A tryptophan sits on a strand of the transposase IS200-like domain-containing protein from Roseobacteraceae, offering its broad ring to a binding site built from strands, helices and loops. This protein is our target, and the binder is an 86-residue minibinder. All structures here are computed, and each verdict reflects a predicted interface rather than a measured affinity.

Target sequence: MRHASQQTPPACIFFFTVRLQDRRSDLLLREMNRLRNATRTALSAYPFQIDDIVVLPNTIHTIWTLPEGDAEVSRRWGLLKAQFSRGLPAPVHRHPASVRNGDKGIWQRGVWAHRLSDPDDIAAHRHMIYSAPVQAGLVTDPRQWPHTSLHRALRAGTWTMPRDNAAA

Starting binder: MLREKLRRLSREEFFELERRVKEEIRRDPEIAEVVRRKEEKYGKEFLFQFFFQVAYGGVKLDEGGEFSEEDYRLLVSFIEKVLEER

Predicted structure:
């Protein structure tokens, strides 16, 4: 990699959503240690920074910063999902396509991804991440959900609760 | 364009619009059914996430994406109507 007249390309920042196939499952919460281990494996193979995250019973919303010059999204999620799924039983109600392909069908296929390019995009998606437990009907106040980076952001002073949302 | 209108909203206005859209959905059976189907697939936070998708974009990397163009246009049109009424 030789760009003597250029600096390293700026880091890529992405917002992601991934979902379990079973929309009634709480598997991500029951298997939080497995999720942490799968994430660690992905980090070891393909480094990235988790800027923000919320883990819902069957959904993850997160913002990652990838290293400068690196935009490999699919390999990171493919590895993480595979590692999480390793050793888990297939869901009871698998999608027929997953059965035909030999896939356990634990995850919905694909990753809902959005590259973040400016501070307004980043702030909007941080807002989305922190609000998600309320919007999912799990709690009435984002601060009541434990599996979120919100608590760290509040302690660090990098986020303040919106006035209109505080009473929700 | 709805995207540009949404991007001009403050965070508080954006959240208020989403709340108001949820209220107005109860008065439109066609939209309510679309939203119900999407919530079954994507979770109850779907509509909230959809606003961010419209305003800020998002690339679906999933090859089995099943968000029909008709459903997309119905939801966009409905949100725009609610926004313009207030």
């Amino acid at each position: 990699m030789r760009h003597a007249s250029q600096q390293t390309p700026p880091a890529c920042i992405f917002f992601f959503t991934v979902r379990l196939q079973d929309r009634r499952s709480d598997l991500l919460l029951r298997e939080m240690n497995r999720l942490r281990n799968a994430t660690r494996t992905a980090l070891s193979a393909y480094p990235f920074q988790i800027d923000d995250i919320v883990v819902l019973p069957n959904t993850i919303h997160t913002i990652w910063t990838l290293p400068e010059g690196d935009a490999e999204v699919s390999r990171r999620w493919g590895l993480l999902k595979a590692q999480f799924s390793r050793g888990l039983p297939a869901p009871v109600h698998r999608h027929p396509a997953s059965v035909r392909n030999g896939d356990k069908g634990i995850w919905q296929r694909g990753v809902w991804a959005h590259r973040l390019s400016d501070p307004d995009d980043i702030a909007a998606h941080r807002h989305m991440i922190y609000s998600a437990p309320v919007q999912a009907g799990l709690v009435t106040d984002p601060r009541q959900w434990p599996h979120t980076s919100l608590h760290r952001a509040l302690r660090a002073g990098t986020w303040t609760m919106p006035r209109d949302n505080a009473a929700a | 364009m709805l995207r540009e209108k949404l991007r001009r909203l403050s965070r508080e206005e954006f959240f208020e619009l989403e709340r108001r859209v949820k209220e107005e959905i109860r008065r439109d059976p066609e939209i309510a059914e679309v939203v119900r189907r999407k919530e079954e697939k994507y979770g109850k936070e779907f509509l909230f996430q959809f606003f961010f998708q419209v305003a800020y974009g998002g690339v679906k990397l999933d090859e089995g994406g099943e968000f029909s163009e008709e459903d997309y246009r119905l939801l966009v049109s409905f949100i725009e109507k609610v926004l313009e009424e207030r």

Each variant is compared with the parent sequence, the best design up to that point.

What happens with Q49I, given that Gln49, in the binder's fourth helix, hydrogen-bonds to target Thr17 and Arg19 and rests against Met128? Predicted binding is weaker, and the variant cannot be placed reliably on the target. Isoleucine has no amide, so the lost hydrogen bonds are a likely cause.

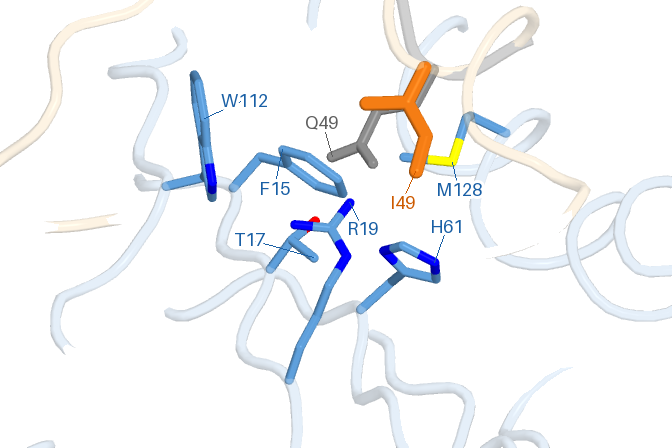
Q49I near target Thr17, Arg19 and Met128, with the old side chain gray, the new one orange and target residues blue. Each close-up shows one of several predicted models, with close polar atoms joined by dashes; the text counts only contacts that most of the models share.

Binder Arg7, in the first helix, forms salt bridges with target Asp118 and Asp121, while Tyr42, in the third, lies against target Arg19 and makes backbone hydrogen bonds with it and Arg23. How do R7K and Y42Q fare together? They are expected to reduce affinity greatly, and no dependable binding mode emerges. Lysine's shorter reach or the missing aromatic ring could be responsible.

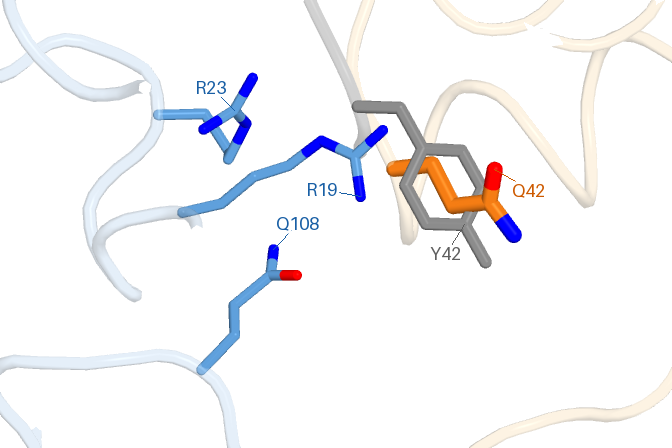
Y42Q with target Arg19, Arg23 and Gln108.

What does Q53V do where the binder's fourth helix sets Gln53 against the target's tryptophan, Trp112? The replacement is computed to be favorable, and Val53 joins the parent sequence. Valine touches the same ring, which probably suits a compact hydrocarbon better than a polar amide.

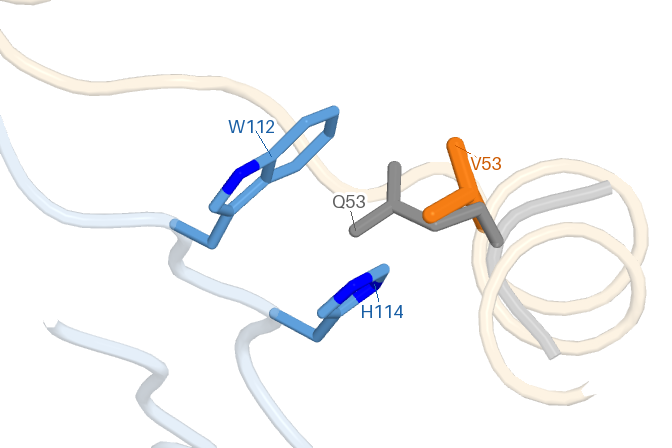
Q53V beside target Trp112 and His114.

Binder Lys44 touches target Ala136 from a loop, and Gln49 bonds to target Thr17 and Arg19. What follows from K44R with Q49G? This variant is much less likely to bind, by the model, and its placement is uncertain. Losing the glutamine's bonds would fit the isoleucine result, and glycine can loosen a helix, although Arg44 may contribute.

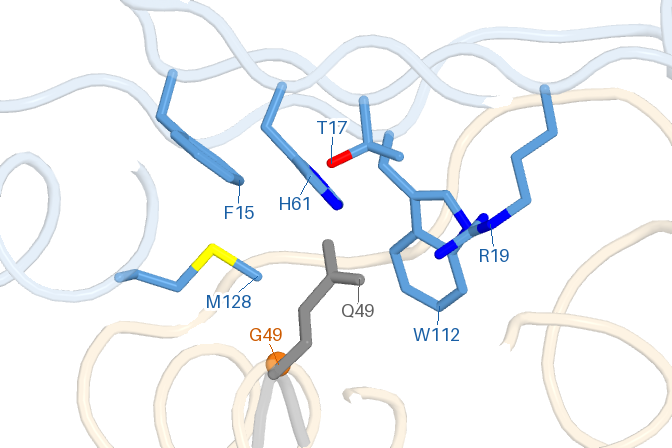
Q49G laid onto the earlier design's pose, near target Thr17, Arg19 and Met128.

How does G57K play out at a binder loop glycine that only grazes target His114? It is predicted to be deleterious. Lys57 meets target His114 and His125 and forms a salt bridge with Asp121, and nearby binder valines gain contacts. However, binder Tyr56 leaves Asp121, and binder Val59 loses its backbone hydrogen bond with target Ala113. Disturbed strand pairing may outweigh the gains.

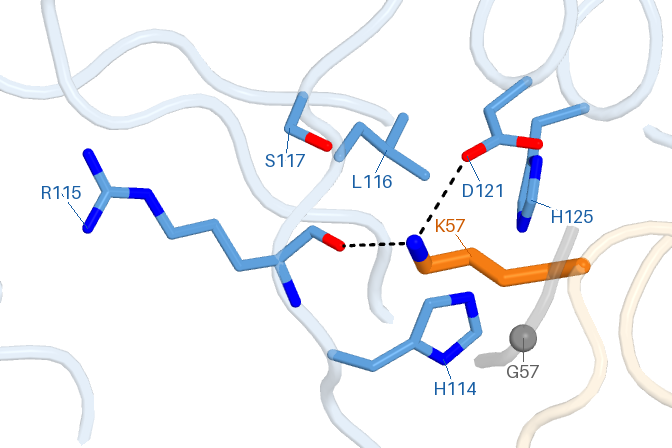
G57K near target His114, Asp121 and His125, with the old binder laid onto the new pose.

Binder Glu45, in a loop, hydrogen-bonds to target His61 and lies against it, Gln135 and Ala136. What is the effect of E45Y? Predicted binding is far weaker, with no trustworthy docked arrangement. The site probably prefers a negatively charged hydrogen-bond acceptor to a bulky neutral ring.

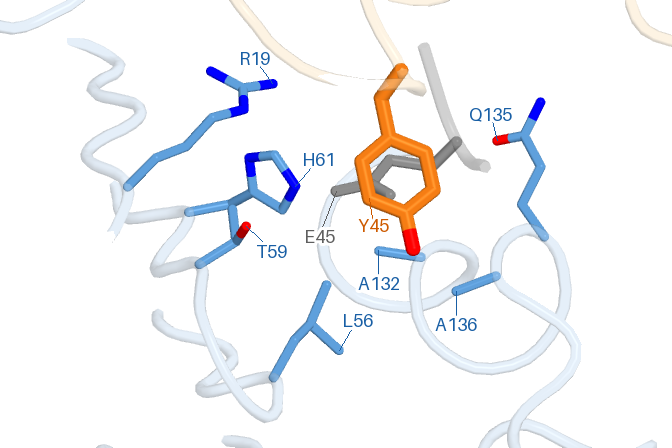
E45Y among target His61, Gln135 and Ala136.

What about Q49L, which puts leucine where the binder's glutamine reaches target Thr17, Arg19 and Met128? It is computed to be strongly unfavorable, and the model cannot settle on a complex. Leucine suits helices well, so the simplest explanation covering isoleucine, glycine and leucine is that none supplies the amide's hydrogen bonds.

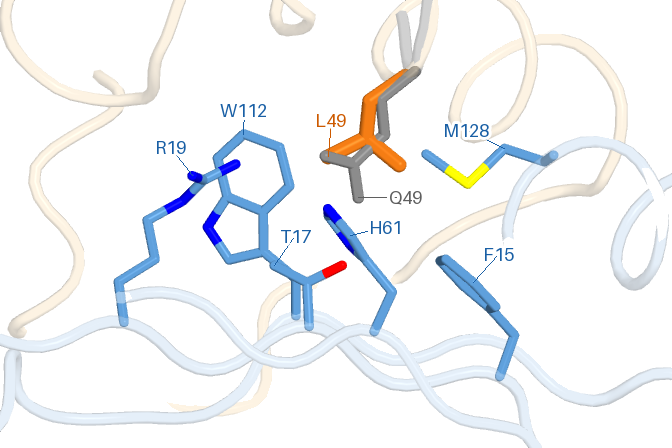
Q49L with target Thr17, Arg19 and Met128.

Binder Gly43 follows the third helix and just brushes target Arg23. How does the design respond to G43Q? The replacement is expected to reduce affinity sharply, and leaves no reliable pose. So slight a contact does not explain this; the turn may need backbone angles that glycine adopts most easily.

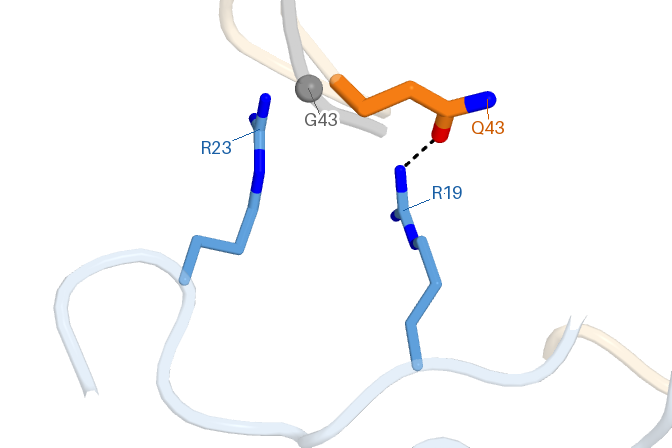
G43Q near target Arg19 and Arg23.

On the binder's strand, Leu61 touches target Val73 and Ala113 and pairs its backbone with Val111. What does L61F bring? It is predicted to be neutral, and the parent sequence keeps leucine. Phe61 holds no consistent contact, while binder Arg11 gains a hydrogen bond to the backbone of target Thr160, which may offset the loss.

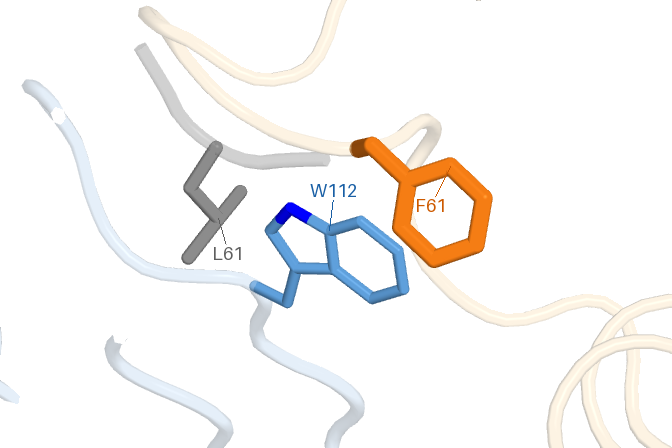
L61F near target Trp112, with the old binder laid onto the new pose.

Binder Glu18, in the second helix, hydrogen-bonds to target Gln135, and Lys44 rests on neighboring target Ala136. What comes of combining E18L and K44P? Predicted binding is far stronger, and both enter the parent sequence. Leu18 only skims Gln135, while Pro44 keeps the Ala136 contact. Binder Lys60 gains target Gly110 and Val111, and binder Glu45 loses its packing against target His61 but retains the hydrogen bond. Proline may stiffen the loop and leucine may stabilize the helix, but neither can be credited alone.

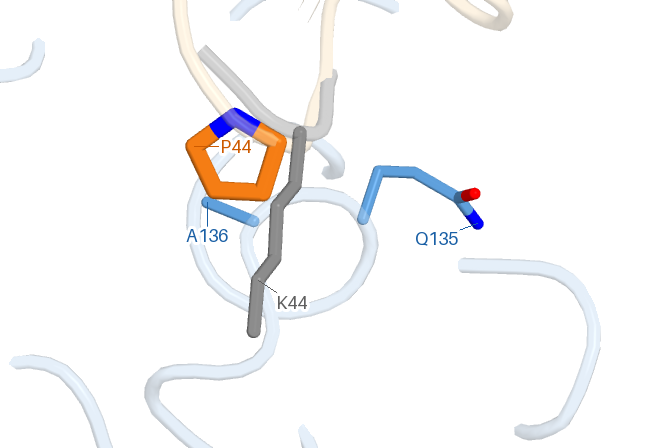
K44P beside target Gln135 and Ala136.

What does F52V do in the binder's fourth helix, where Phe52 covers target Ala124 and Met128? It is predicted to be highly deleterious. Val52 reaches target His125 and Met128 but not Ala124. Among other shifts, binder Tyr56 stops packing against target His114 and His125. Valine is probably too small to fill the ring's place and keep its neighbors seated.

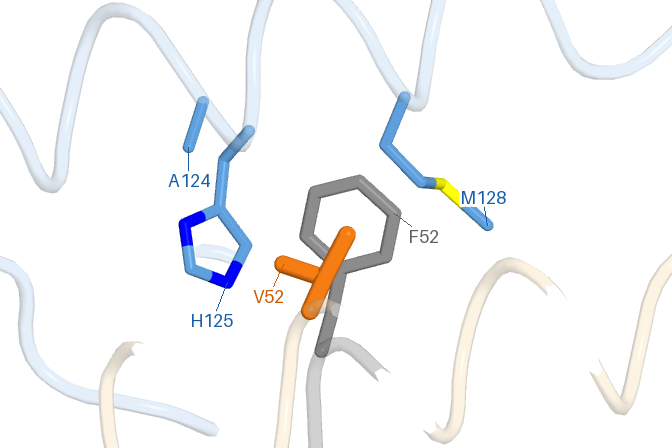
F52V against target Ala124, His125 and Met128.

Binder Phe67 lies in a loop without any lasting target contact. How does F67Y compare? Predicted binding is essentially unchanged, and phenylalanine stays. Tyrosine also remains clear of the target, so its hydroxyl presumably has nothing to engage there.

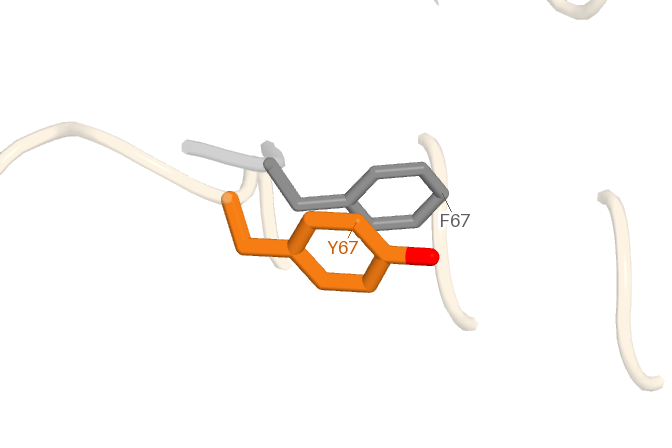
F67Y, with no target residue close enough to draw.

Binder Arg7 now forms a salt bridge with target Asp118, while binder Glu63, in a loop, scarcely reaches target Arg109. What results from R7G with E63F? The pair is computed to be very unfavorable. Phe63 finds target Trp112, but the salt bridge disappears, binder Tyr56 loses its hold on target His114, and binder Glu12 approaches the like-charged target Asp164. Losing Arg7 is a plausible cause, though neither replacement is isolated.

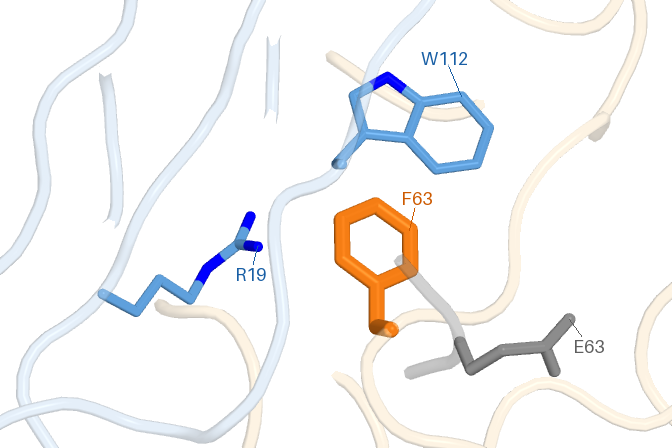
E63F near target Arg19 and Trp112, with the old binder laid onto the new pose.

What if E45K reverses the charge of the binder glutamate that bonds to target His61 and touches Gln135 and Ala136? The variant is far less likely to bind, by the model, and has no well-defined position on the target. Like tyrosine, lysine lacks the carboxylate that His61 appears to favor.

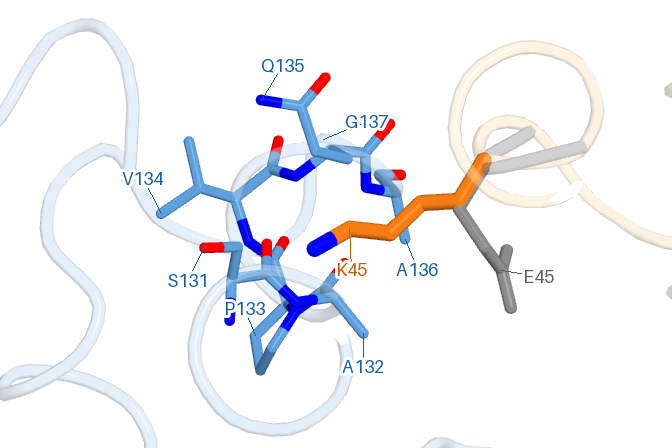
E45K laid onto the earlier design's pose, near target Ala132, Gln135 and Ala136.

Binder Leu18 makes only glancing contact with target Gln135. Where does L18K lead? Predicted binding is much weaker. Lys18 gains a hydrogen bond to Gln135, while binder Lys60 loses contact with target Val111. These contacts hardly explain so large a drop. Since glutamate made a similar bond, a nonpolar side chain may matter more here than that bond does.

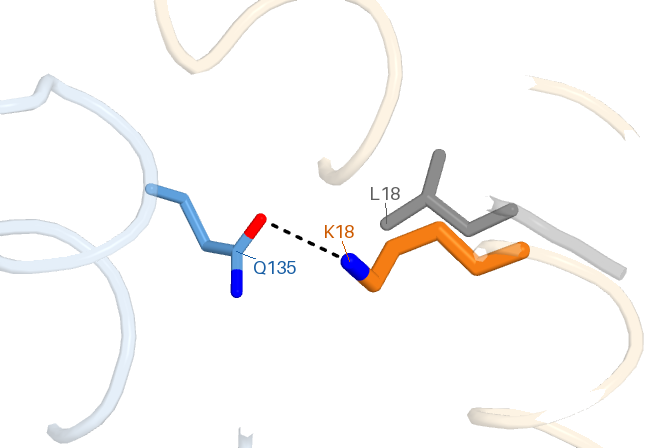
L18K beside target Gln135.

What happens when E63G removes the binder side chain at a loop position that lightly touches target Arg109? This is expected to enhance affinity, and Gly63 is carried forward. It brushes target Arg109 and Gly110, binder Asp62 settles against target Ser74, and binder Gly57 gains a backbone hydrogen bond with target His114. Added flexibility may let the strand and its flanking loops sit closer.

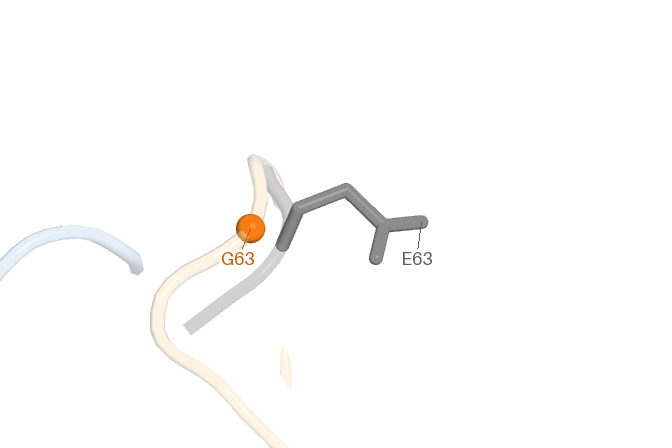
E63G, with no target residue within drawing distance.

From the second helix, binder Arg11 leans on target His127 and Pro162. What is the effect of R11V? It is predicted to be neutral, so arginine remains. Val11 keeps only the His127 contact, and binder Phe52 adds target His125, suggesting that the arginine's charge and length are dispensable.

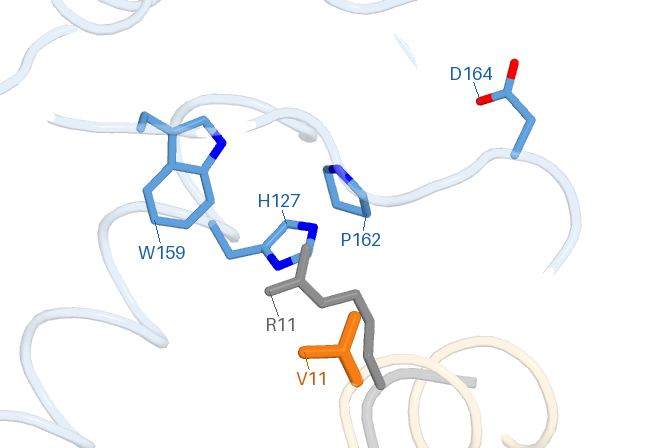
R11V near target His127, Trp159 and Pro162.

How does V59K fare on the binder's strand, where Val59 pairs its backbone with target Ala113? Predicted binding is about the same, and the parent sequence retains valine. Lys59 preserves the pairing, probably because a bond between backbones does not directly involve the side chain.

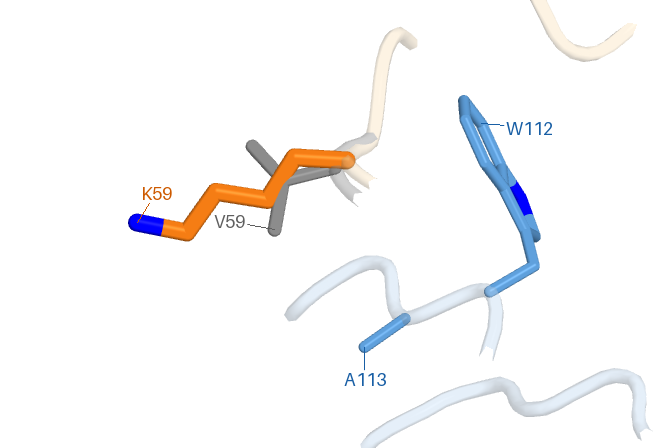
V59K beside target Trp112 and Ala113.

The best design carries E18L, K44P, Q53V and E63G. Its interface is modelled with confidence, and its predicted binding is far stronger than that of the starting binder.

Final binder: MLREKLRRLSREEFFELLRRVKEEIRRDPEIAEVVRRKEEKYGPEFLFQFFFVVAYGGVKLDGGGEFSEEDYRLLVSFIEKVLEER

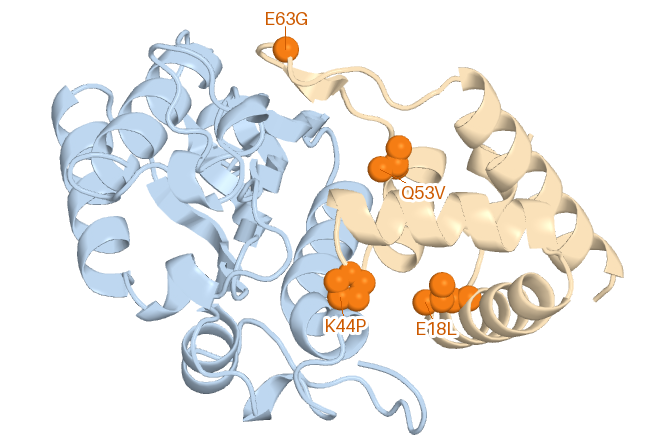
The final complex, with the target pale blue, the binder pale orange and side chains that differ from the start as orange spheres.

For this target, the predictions favor polar anchors beside a nonpolar helix face. Binder Glu45 supplies a carboxylate for target His61, and binder Gln49 an amide for target Thr17 and Arg19. A large ring at binder position 52 covers target Ala124 and Met128, while a small hydrophobic residue at 53 suits target Trp112. Binder Tyr56, never replaced, spans target His114, Asp121, Ala124 and His125. Binder Arg7 and Tyr42 seem worth keeping, although each is changed only alongside another residue.

Around this core, the predictions favor a binder strand paired with target Val111 and Ala113, with some side-chain freedom at binder positions 59 and 61, as at 11 and 67. They also favor glycine at binder positions 43 and 63, and Leu18 together with Pro44. They argue against removing the polar anchors, shrinking Phe52, or placing lysine at binder position 18 or 57, even where it gains a hydrogen bond or salt bridge.